# Designing an antibody against a YopX domain protein

The target is a YopX domain-containing protein from Lactobacillaceae.

Target sequence: MNYRNGRKINVGDILWAKAARWIVTDNYQMRLIGKEMEFTQTILPAFVEYVGNVHENPELLEADK

The binder is an antibody Fv.

Starting sequences: VH: EVQLQESGPGLVKPGGSLSLSCAASGFTFSINRMSWVRQTPERGLEWVAYIKEDGTTSYAPSTVKGRFTVSRDNAKNTLYLQMNSLTSEDTAVYYCAAFVPGRGYYKFYWGQGTLVTVSS VL: DIQMTQSPASLSASVGDRVTITCRASENIYDFLAWYQQKPGKSPKLLVYNDNRLQEGVPSRFSGSGSGTDFSLTISSLQPEDFATYYCQHLLEEPFTFGSGTKLEIK

Structure prediction before any mutation:
């Protein structure tokens, strides 16, 4: 499963899609990054954008209080 | 609390230029994407421009590309829109806007809007 | 660019009515569709995301449906606070265009 640009989609990647940030999960779905809401969606690789990963960009996991 | 506040002059002649700014507070500005959206009674809401957390930009191609420049200053928590070669079709209320994470799905926060009038 | 054709442009209804507003995309946008409510002098509020999911705090009388190119927002029993303008927006890829809006007025 690859992004539109041919890069591999990895577990722990942080995506932008549907006006939100998402984290790639172990089963290659995307889980909404936010507080007190668990919401998981199917990744459509052509329409998601890589913005970072949990190891290098932990600040992207931030949600409003 | 999240706040977005637009500023900038409101009246310009056709062919002129205008710079808008938007001061942001209450959220981490540098990691959130920012947009300009404009509104008229006739056309409703129209997405104008978008700037990502890494500074890359995107514009509505049929209306603004080549004439408008969006930019951000993360040190000042401020979004900017430079508008050039204005015509009467650019008359609208301009909003700065952001999707900001919270408890539910991301909330779409908007400023109060600033009226830009392009008139002879 | 993906065009969003929204109808009707305006709608008059009474409290308690069931109303349906439609939105059609010029190409497949899958479930990348949101609905917003805007009251006079206020900024738009997200009602429905991901086609058919209600934002937190939105009353259950609102529902979104559809997929692909044809989408609907339904209010099952109209309340006085629901008189507003409603917009759809696709979120598939830039530019993220809006529908032209539906003004819902009290009869």
């Amino acid at each position: 499963m690859n992004y539109r640009n041919g890069r591999k989609i990895n577990v722990g990647d942080i995506l932008w899609a549907k006006a939100a940030r998402w984290i790639v999960t172990d089963n290659y779905q995307m889980r909404l990054i936010g507080k007190e809401m668990e919401f998981t969606q199917t990744i459509l690789p052509a329409f998601v954008e890589y913005v970072g990963n949990v190891h290098e960009n932990p600040e992207l996991l931030e949600a409003d209080k | 609390e999240v706040q977005l506040q637009e500023s900038g002059p409101g009246l310009v002649k056709p062919g002129g230029s205008l710079s808008l700014s938007c001061a942001a507070s209450g959220f981490t500005f540098s990691i959130n994407r920012m947009s300009w959206v404009r509104q008229t009674p006739e056309r409703g809401l129209e997405w104008v421009a978008y700037i990502k957390e890494d500074g890359t930009t995107s514009y509505a191609p049929s209306t603004v590309k080549g004439r408008f420049t969006v930019s951000r200053d993360n040190a000042k928590n401020t979004l900017y829109l430079q508008m050039n070669s204005l015509t009467s079709e650019d008359t609208a209320v301009y909003y700065c806007a952001a999707f900001v994470p919270g408890r539910g799905y991301y909330k779409f926060y908007w400023g109060q809007g600033t009226l830009v009038t392009v008139s002879s | 660019d993906i065009q969003m054709t929204q109808s009707p442009a305006s709608l008059s209804a009474s409290v308690g009515d069931r109303v349906t507003i439609t939105c059609r995309a010029s190409e497949n946008i899958y479930d990348f569709l949101a609905w917003y409510q805007q009251k006079p002098g206020k900024s738009p509020k997200l009602l429905v995301y991901n086609d058919n999911r209600l934002q937190e705090g939105v009353p259950s009388r609102f529902s979104g449906s559809g997929s692909g190119t044809d989408f609907s927002l339904t209010i099952s029993s109209l309340q006085p606070e629901d008189f507003a303008t409603y917009y759809c927006q696709h979120l598939l890829e830039e530019p993220f265009t809006f529908g032209s809006g539906t003004k819902l007025e009290i009869k």

The site spans strands, loops and a helix, mixing hydrophobic residues such as W16 and F39 with charged ones such as K18, E49 and D64. Binder residues carry H: (heavy chain) or L: (light chain), target residues have no prefix, and numbering is sequential along each chain.

All structures and effects on binding here come from prediction, not from laboratory measurement. Each step modifies the reference, the best design so far.

## Step 1: D to R at position L:31, L to Y at position L:91

Problem: L:D31 forms a salt bridge with K18, and L:L91 packs against K18 and A19. What do the replacements do?

Solution: Computed binding goes down sharply. L:R31 has no stable contact, and L:Y91 keeps only A19. Reversing the charge beside K18 probably contributes.

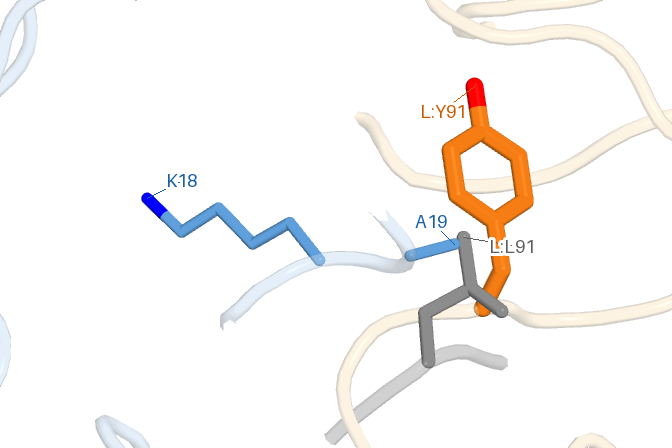
L to Y at position L:91 near K18 and A19, with the old side chain gray, the new orange and target residues blue. Dashes in these pictures mark polar contacts in a single prediction; the discussion ignores those that don't recur across predictions.

## Step 2: I to L at position H:31, G to D at position H:102, Y to M at position H:105

Problem: H:I31 touches R21, E59 and L60, and H:G102 bonds to K35's backbone. H:Y105 contacts K18, A20, W22, L32 and F39. How does this trio fare?

Solution: The variant is predicted to bind far worse. Its placement is uncertain, so contacts cannot explain why.

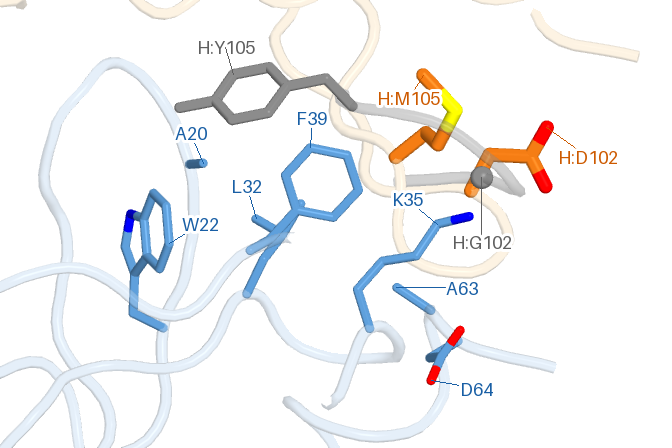
Y to M at position H:105 and G to D at position H:102, with W22, K35 and F39.

## Step 3: I to Y at position H:31, P to R at position H:101, G to E at position H:102

Problem: H:P101 touches A63 and bonds to D64's backbone, while H:I31 and H:G102 hold R21 and K35. What do larger residues bring?

Solution: The modelled interaction gets much weaker, with no reliable pose. Replacing rigid proline and flexible glycine together may reshape CDR-H3.

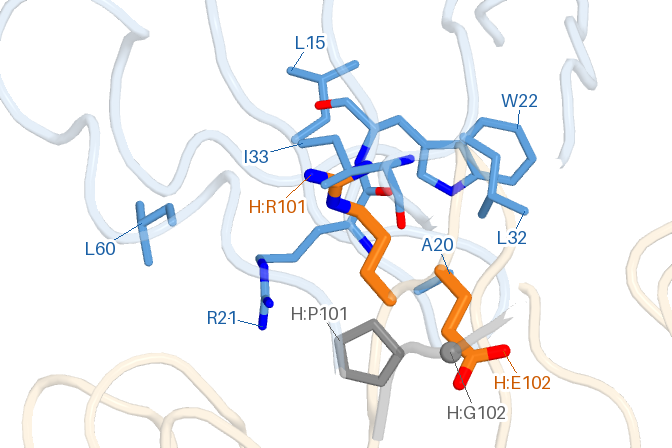
P to R at position H:101 and G to E at position H:102, overlaid on the reference pose with R21 and I33.

## Step 4: R to D at position H:33, Y to V at position H:106

Problem: H:R33 lies against W16 and pairs with E49. H:Y106 contacts A20, R21, L32 and I33. What follows?

Solution: Computed binding drops steeply, and the pose is doubtful. Aspartate could repel E49, while valine offers less packing surface.

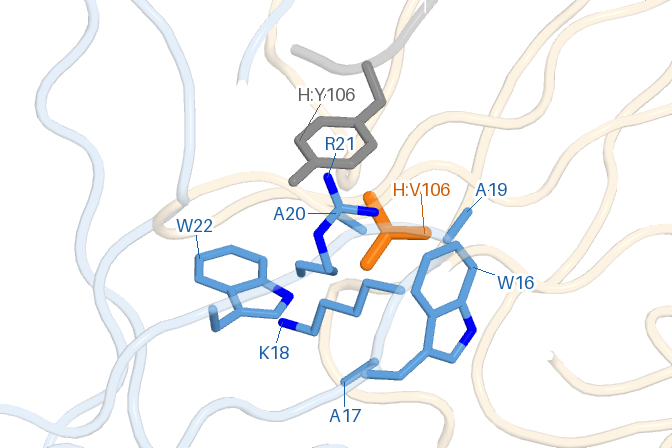
Y to V at position H:106, overlaid on the reference pose with A20 and R21.

## Step 5: G to F at position H:104, F to Y at position L:32, L to G at position L:92

Problem: H:G104 grazes L32 and M37, L:F32 packs against K18, L44 and F47, and L:L92 meets F47. What does redistributing bulk do?

Solution: This design is predicted to bind much worse. H:F104 reaches E36 and L:Y32 keeps the same partners, but L:G92 hardly reaches F47. Lost hydrophobic packing may contribute.

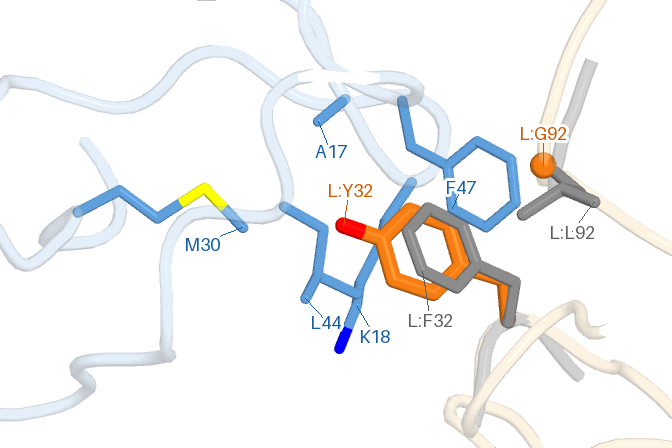
F to Y at position L:32 and L to G at position L:92, with K18, L44 and F47.

## Step 6: R to I at position H:103, Y to L at position H:109, N to S at position L:50

Problem: H:R103 pairs with E36, and H:Y109 brushes D64. L:N50 hydrogen-bonds to K18 and Q41 and touches F39. What happens?

Solution: Computed binding goes up, making this the reference. H:I103 packs against K35 and K65 and bonds to D64's backbone. L:S50 keeps its partners, and H:L109 has none. Isoleucine may suit the lysines' hydrocarbon stems, though no change is tested alone.

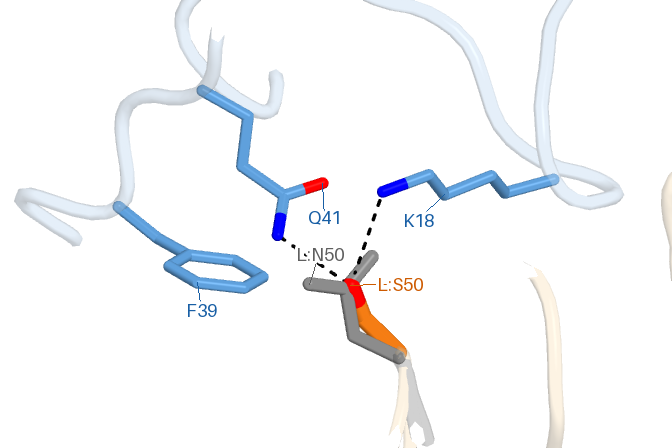
N to S at position L:50, with K18, F39 and Q41.

## Step 7: N to H at position H:32, Y to K at position H:50

Problem: H:N32 hydrogen-bonds to R21, and H:Y50 now skims W16. How do histidine and lysine compare?

Solution: The modelled interaction weakens greatly. H:H32 only grazes R21, and H:K50 has no lasting contact. Asparagine's amide probably suits R21 better.

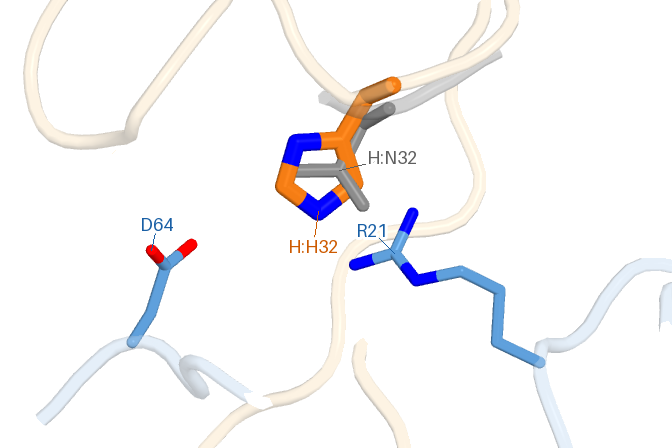
N to H at position H:32, with R21 and D64.

## Step 8: P to K at position H:101, I to R at position H:103

Problem: H:P101 touches A63, H:I103 touches K35 and K65, and both bond to D64's backbone. What does positive charge do here?

Solution: Computed binding falls a long way. H:K101 adds I33 and G34 contacts, but H:R103 loses its packing and backbone bond. The target's lysines may disfavor nearby cations.

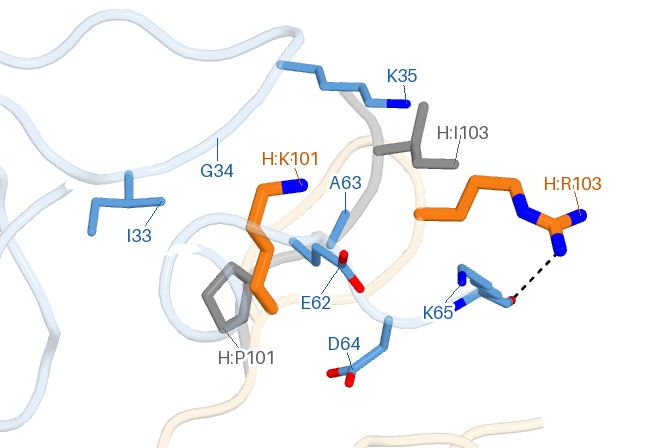
P to K at position H:101 and I to R at position H:103, with K35, D64 and K65.

## Step 9: G to Y at position H:26, K to N at position H:52

Problem: H:G26 brushes D64, and H:K52 forms a salt bridge with E49. What is the effect?

Solution: The variant is predicted to bind far worse. H:Y26 gains nothing, and H:N52 scarcely meets E49, suggesting that the charge pair matters.

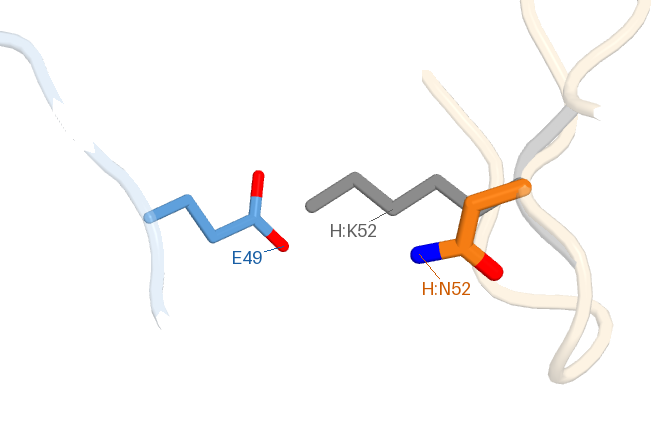
K to N at position H:52, with E49.

## Step 10: G to R at position H:102, Y to D at position H:106, L to F at position L:91

Problem: H:G102 now grazes G34, K35, A63 and D64. H:Y106 packs against L32, and L:L91 against K18 and A19. What results?

Solution: The modelled interaction becomes much weaker. H:R102 reaches D64 and K65, but H:D106 loosens from L32 and L:F91 loses K18. Aspartate probably suits hydrophobic L32 poorly.

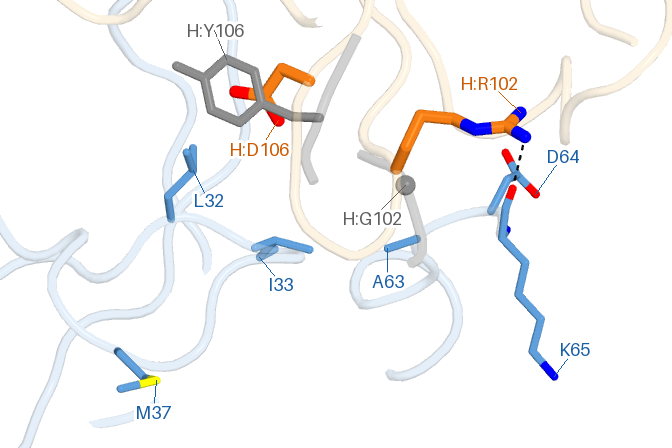
G to R at position H:102 and Y to D at position H:106, with L32, D64 and K65.

## Step 11: G to F at position H:102, R to I at position L:53

Problem: H:G102 makes only glancing contacts, and L:R53 rests on F39. What do hydrophobic replacements do?

Solution: This design is predicted to bind better and becomes the reference. H:F102 packs against D64, L:I53 keeps F39, and H:G104 gains a backbone bond to G34. The ring may steady the loop, or isoleucine may better suit F39.

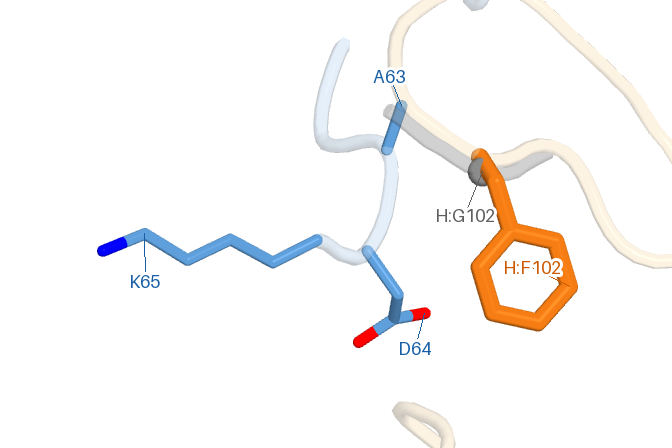
G to F at position H:102, with A63, D64 and K65.

## Step 12: F to I at position H:102, Y to I at position L:49

Problem: H:F102 lies against D64. L:Y49 packs against K18, W22 and F39 and hydrogen-bonds to K18's backbone. How does isoleucine compare?

Solution: Computed binding goes down. Both isoleucines make only faint contact, probably lacking the rings' reach and, at L:49, the hydroxyl.

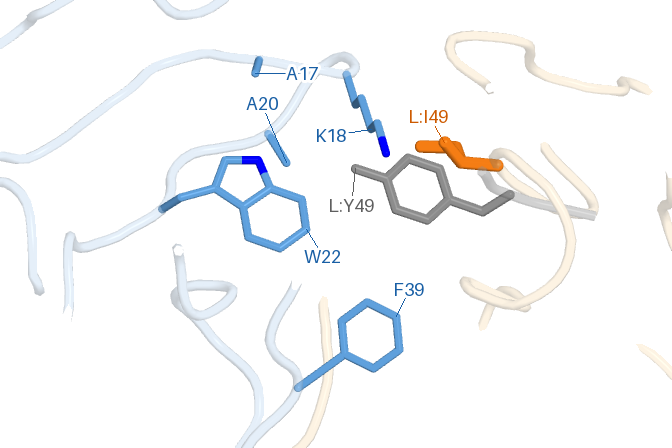
Y to I at position L:49, with K18, W22 and F39.

## Step 13: P to Y at position H:101, L to F at position L:91

Problem: H:P101 touches I33 and bonds to D64's backbone, while L:L91 meets K18. What do aromatic rings bring?

Solution: The modelled interaction gets far weaker. H:Y101 adds G34, E62 and A63, but L:F91 trades K18 for A19, and H:N32 loses its bond to R21. Extra bulk may displace useful contacts.

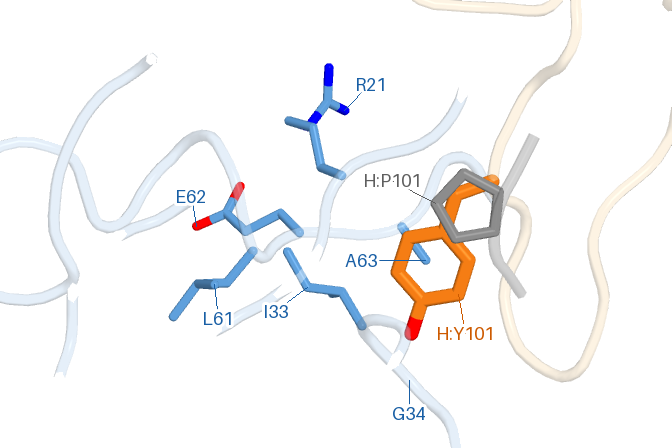
P to Y at position H:101, with I33, G34, E62 and A63.

## Step 14: F to S at position H:102, S to N at position L:50

Problem: H:F102 packs against D64, and L:S50 hydrogen-bonds to K18 and Q41. How does this polar pair fare?

Solution: It is predicted to bind worse. H:S102 bonds to D64's backbone, and L:N50 keeps both bonds while adding packing, but H:T28 loses its bonds to D64. The ring's surface may be worth more than serine's bond.

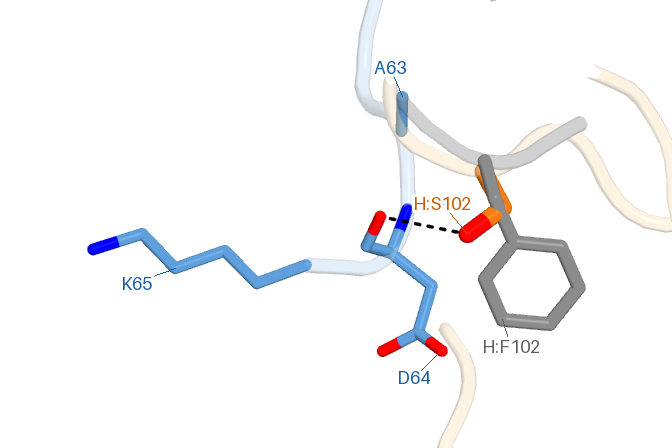
F to S at position H:102, with A63, D64 and K65.

## Step 15: R to P at position H:33, F to H at position H:99, F to A at position H:108

Problem: H:R33 holds W16 and E49, H:F99 covers A19, A20 and L32, and H:F108 brushes A19. What happens?

Solution: Computed binding plunges. H:P33 keeps only W16, H:H99 merely grazes K18 and A19, and H:A108 loses touch. The missing salt bridge and hydrophobic cover may both count.

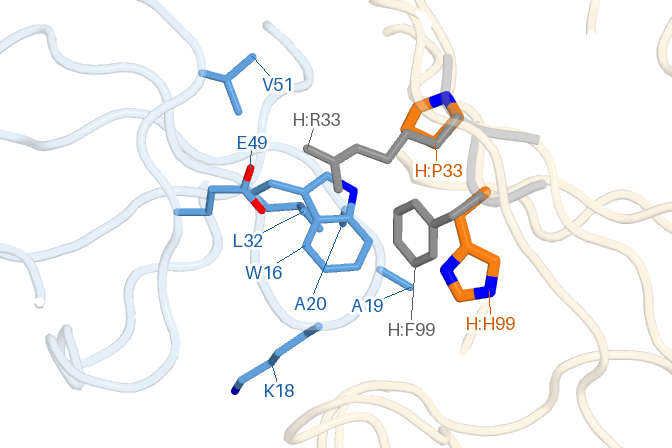
F to H at position H:99 and R to P at position H:33, with W16, A19 and E49.

## Step 16: I to K at position H:31, R to L at position H:33

Problem: H:I31 packs against R21 and L60, and H:R33 pairs with E49. What does moving the positive charge do?

Solution: The modelled interaction is much weaker, and the pose is uncertain. Lysine could repel R21, and leucine cannot form a salt bridge.

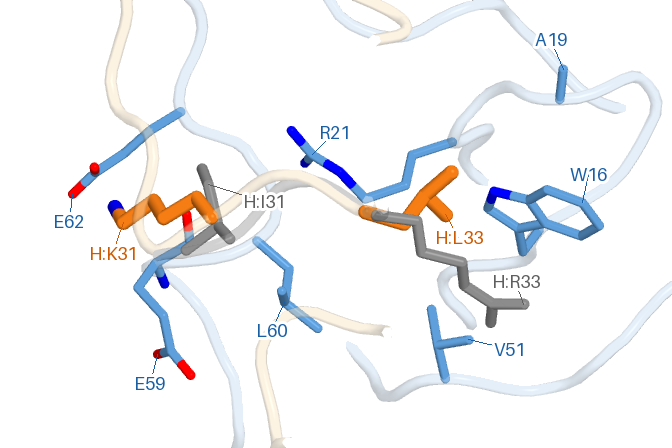
I to K at position H:31 and R to L at position H:33, overlaid on the reference pose with W16, R21 and L60.

## Step 17: I to P at position H:31, Y to I at position H:105, Y to D at position H:106

Problem: H:I31 meets R21 and L60, H:Y105 now skims G34, K35 and K65, and H:Y106 covers L32 and F39. What follows?

Solution: The variant is predicted to bind far worse. All three new residues touch the target only lightly, so lost packing is a plausible cause.

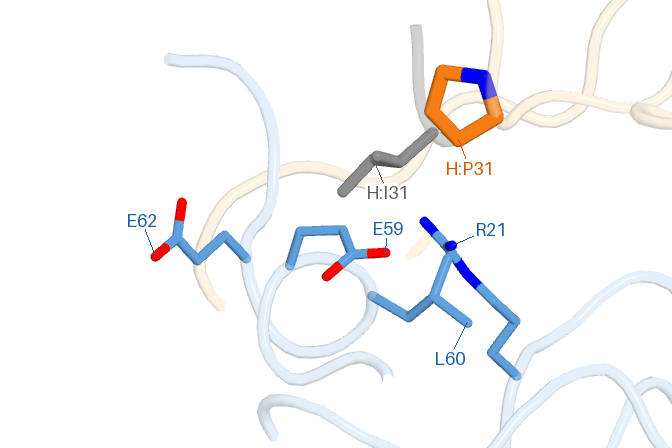
I to P at position H:31, with R21 and L60.

## The resulting design

The best design comes from step 11 and carries H:F102, H:I103, H:L109, L:S50 and L:I53. It is predicted to bind far better than the start, with a confidently modelled interface.

Final sequences: VH: EVQLQESGPGLVKPGGSLSLSCAASGFTFSINRMSWVRQTPERGLEWVAYIKEDGTTSYAPSTVKGRFTVSRDNAKNTLYLQMNSLTSEDTAVYYCAAFVPFIGYYKFLWGQGTLVTVSS VL: DIQMTQSPASLSASVGDRVTITCRASENIYDFLAWYQQKPGKSPKLLVYSDNILQEGVPSRFSGSGSGTDFSLTISSLQPEDFATYYCQHLLEEPFTFGSGTKLEIK

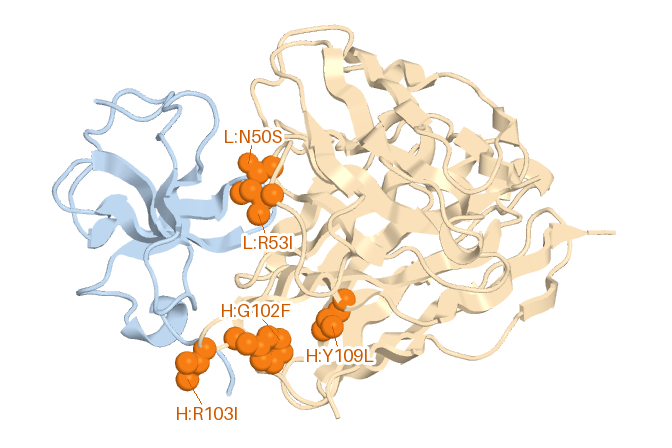
The final complex, with the target pale blue, the binder pale orange and changed side chains as orange spheres.

## What this target wants

Every step combines changes, so individual preferences are inferences. The predictions favor positive H:R33 and H:K52 beside E49, negative L:D31 beside K18, and hydrogen bonds from H:N32 to R21 and from L:S50 to K18 and Q41.

They also favor aromatic H:F99, H:Y106 and L:Y49 over the patch of A19, W22, L32 and F39, with L:F32 and L:L92 on F47 and isoleucine at H:31 against R21 and L60. Along the target's tail, they prefer proline, phenylalanine and isoleucine at H:101 to H:103.

The models argue against breaking those salt bridges, shrinking those rings, putting charge at H:101 to H:103 or placing an aromatic at L:91, even when new contacts appear.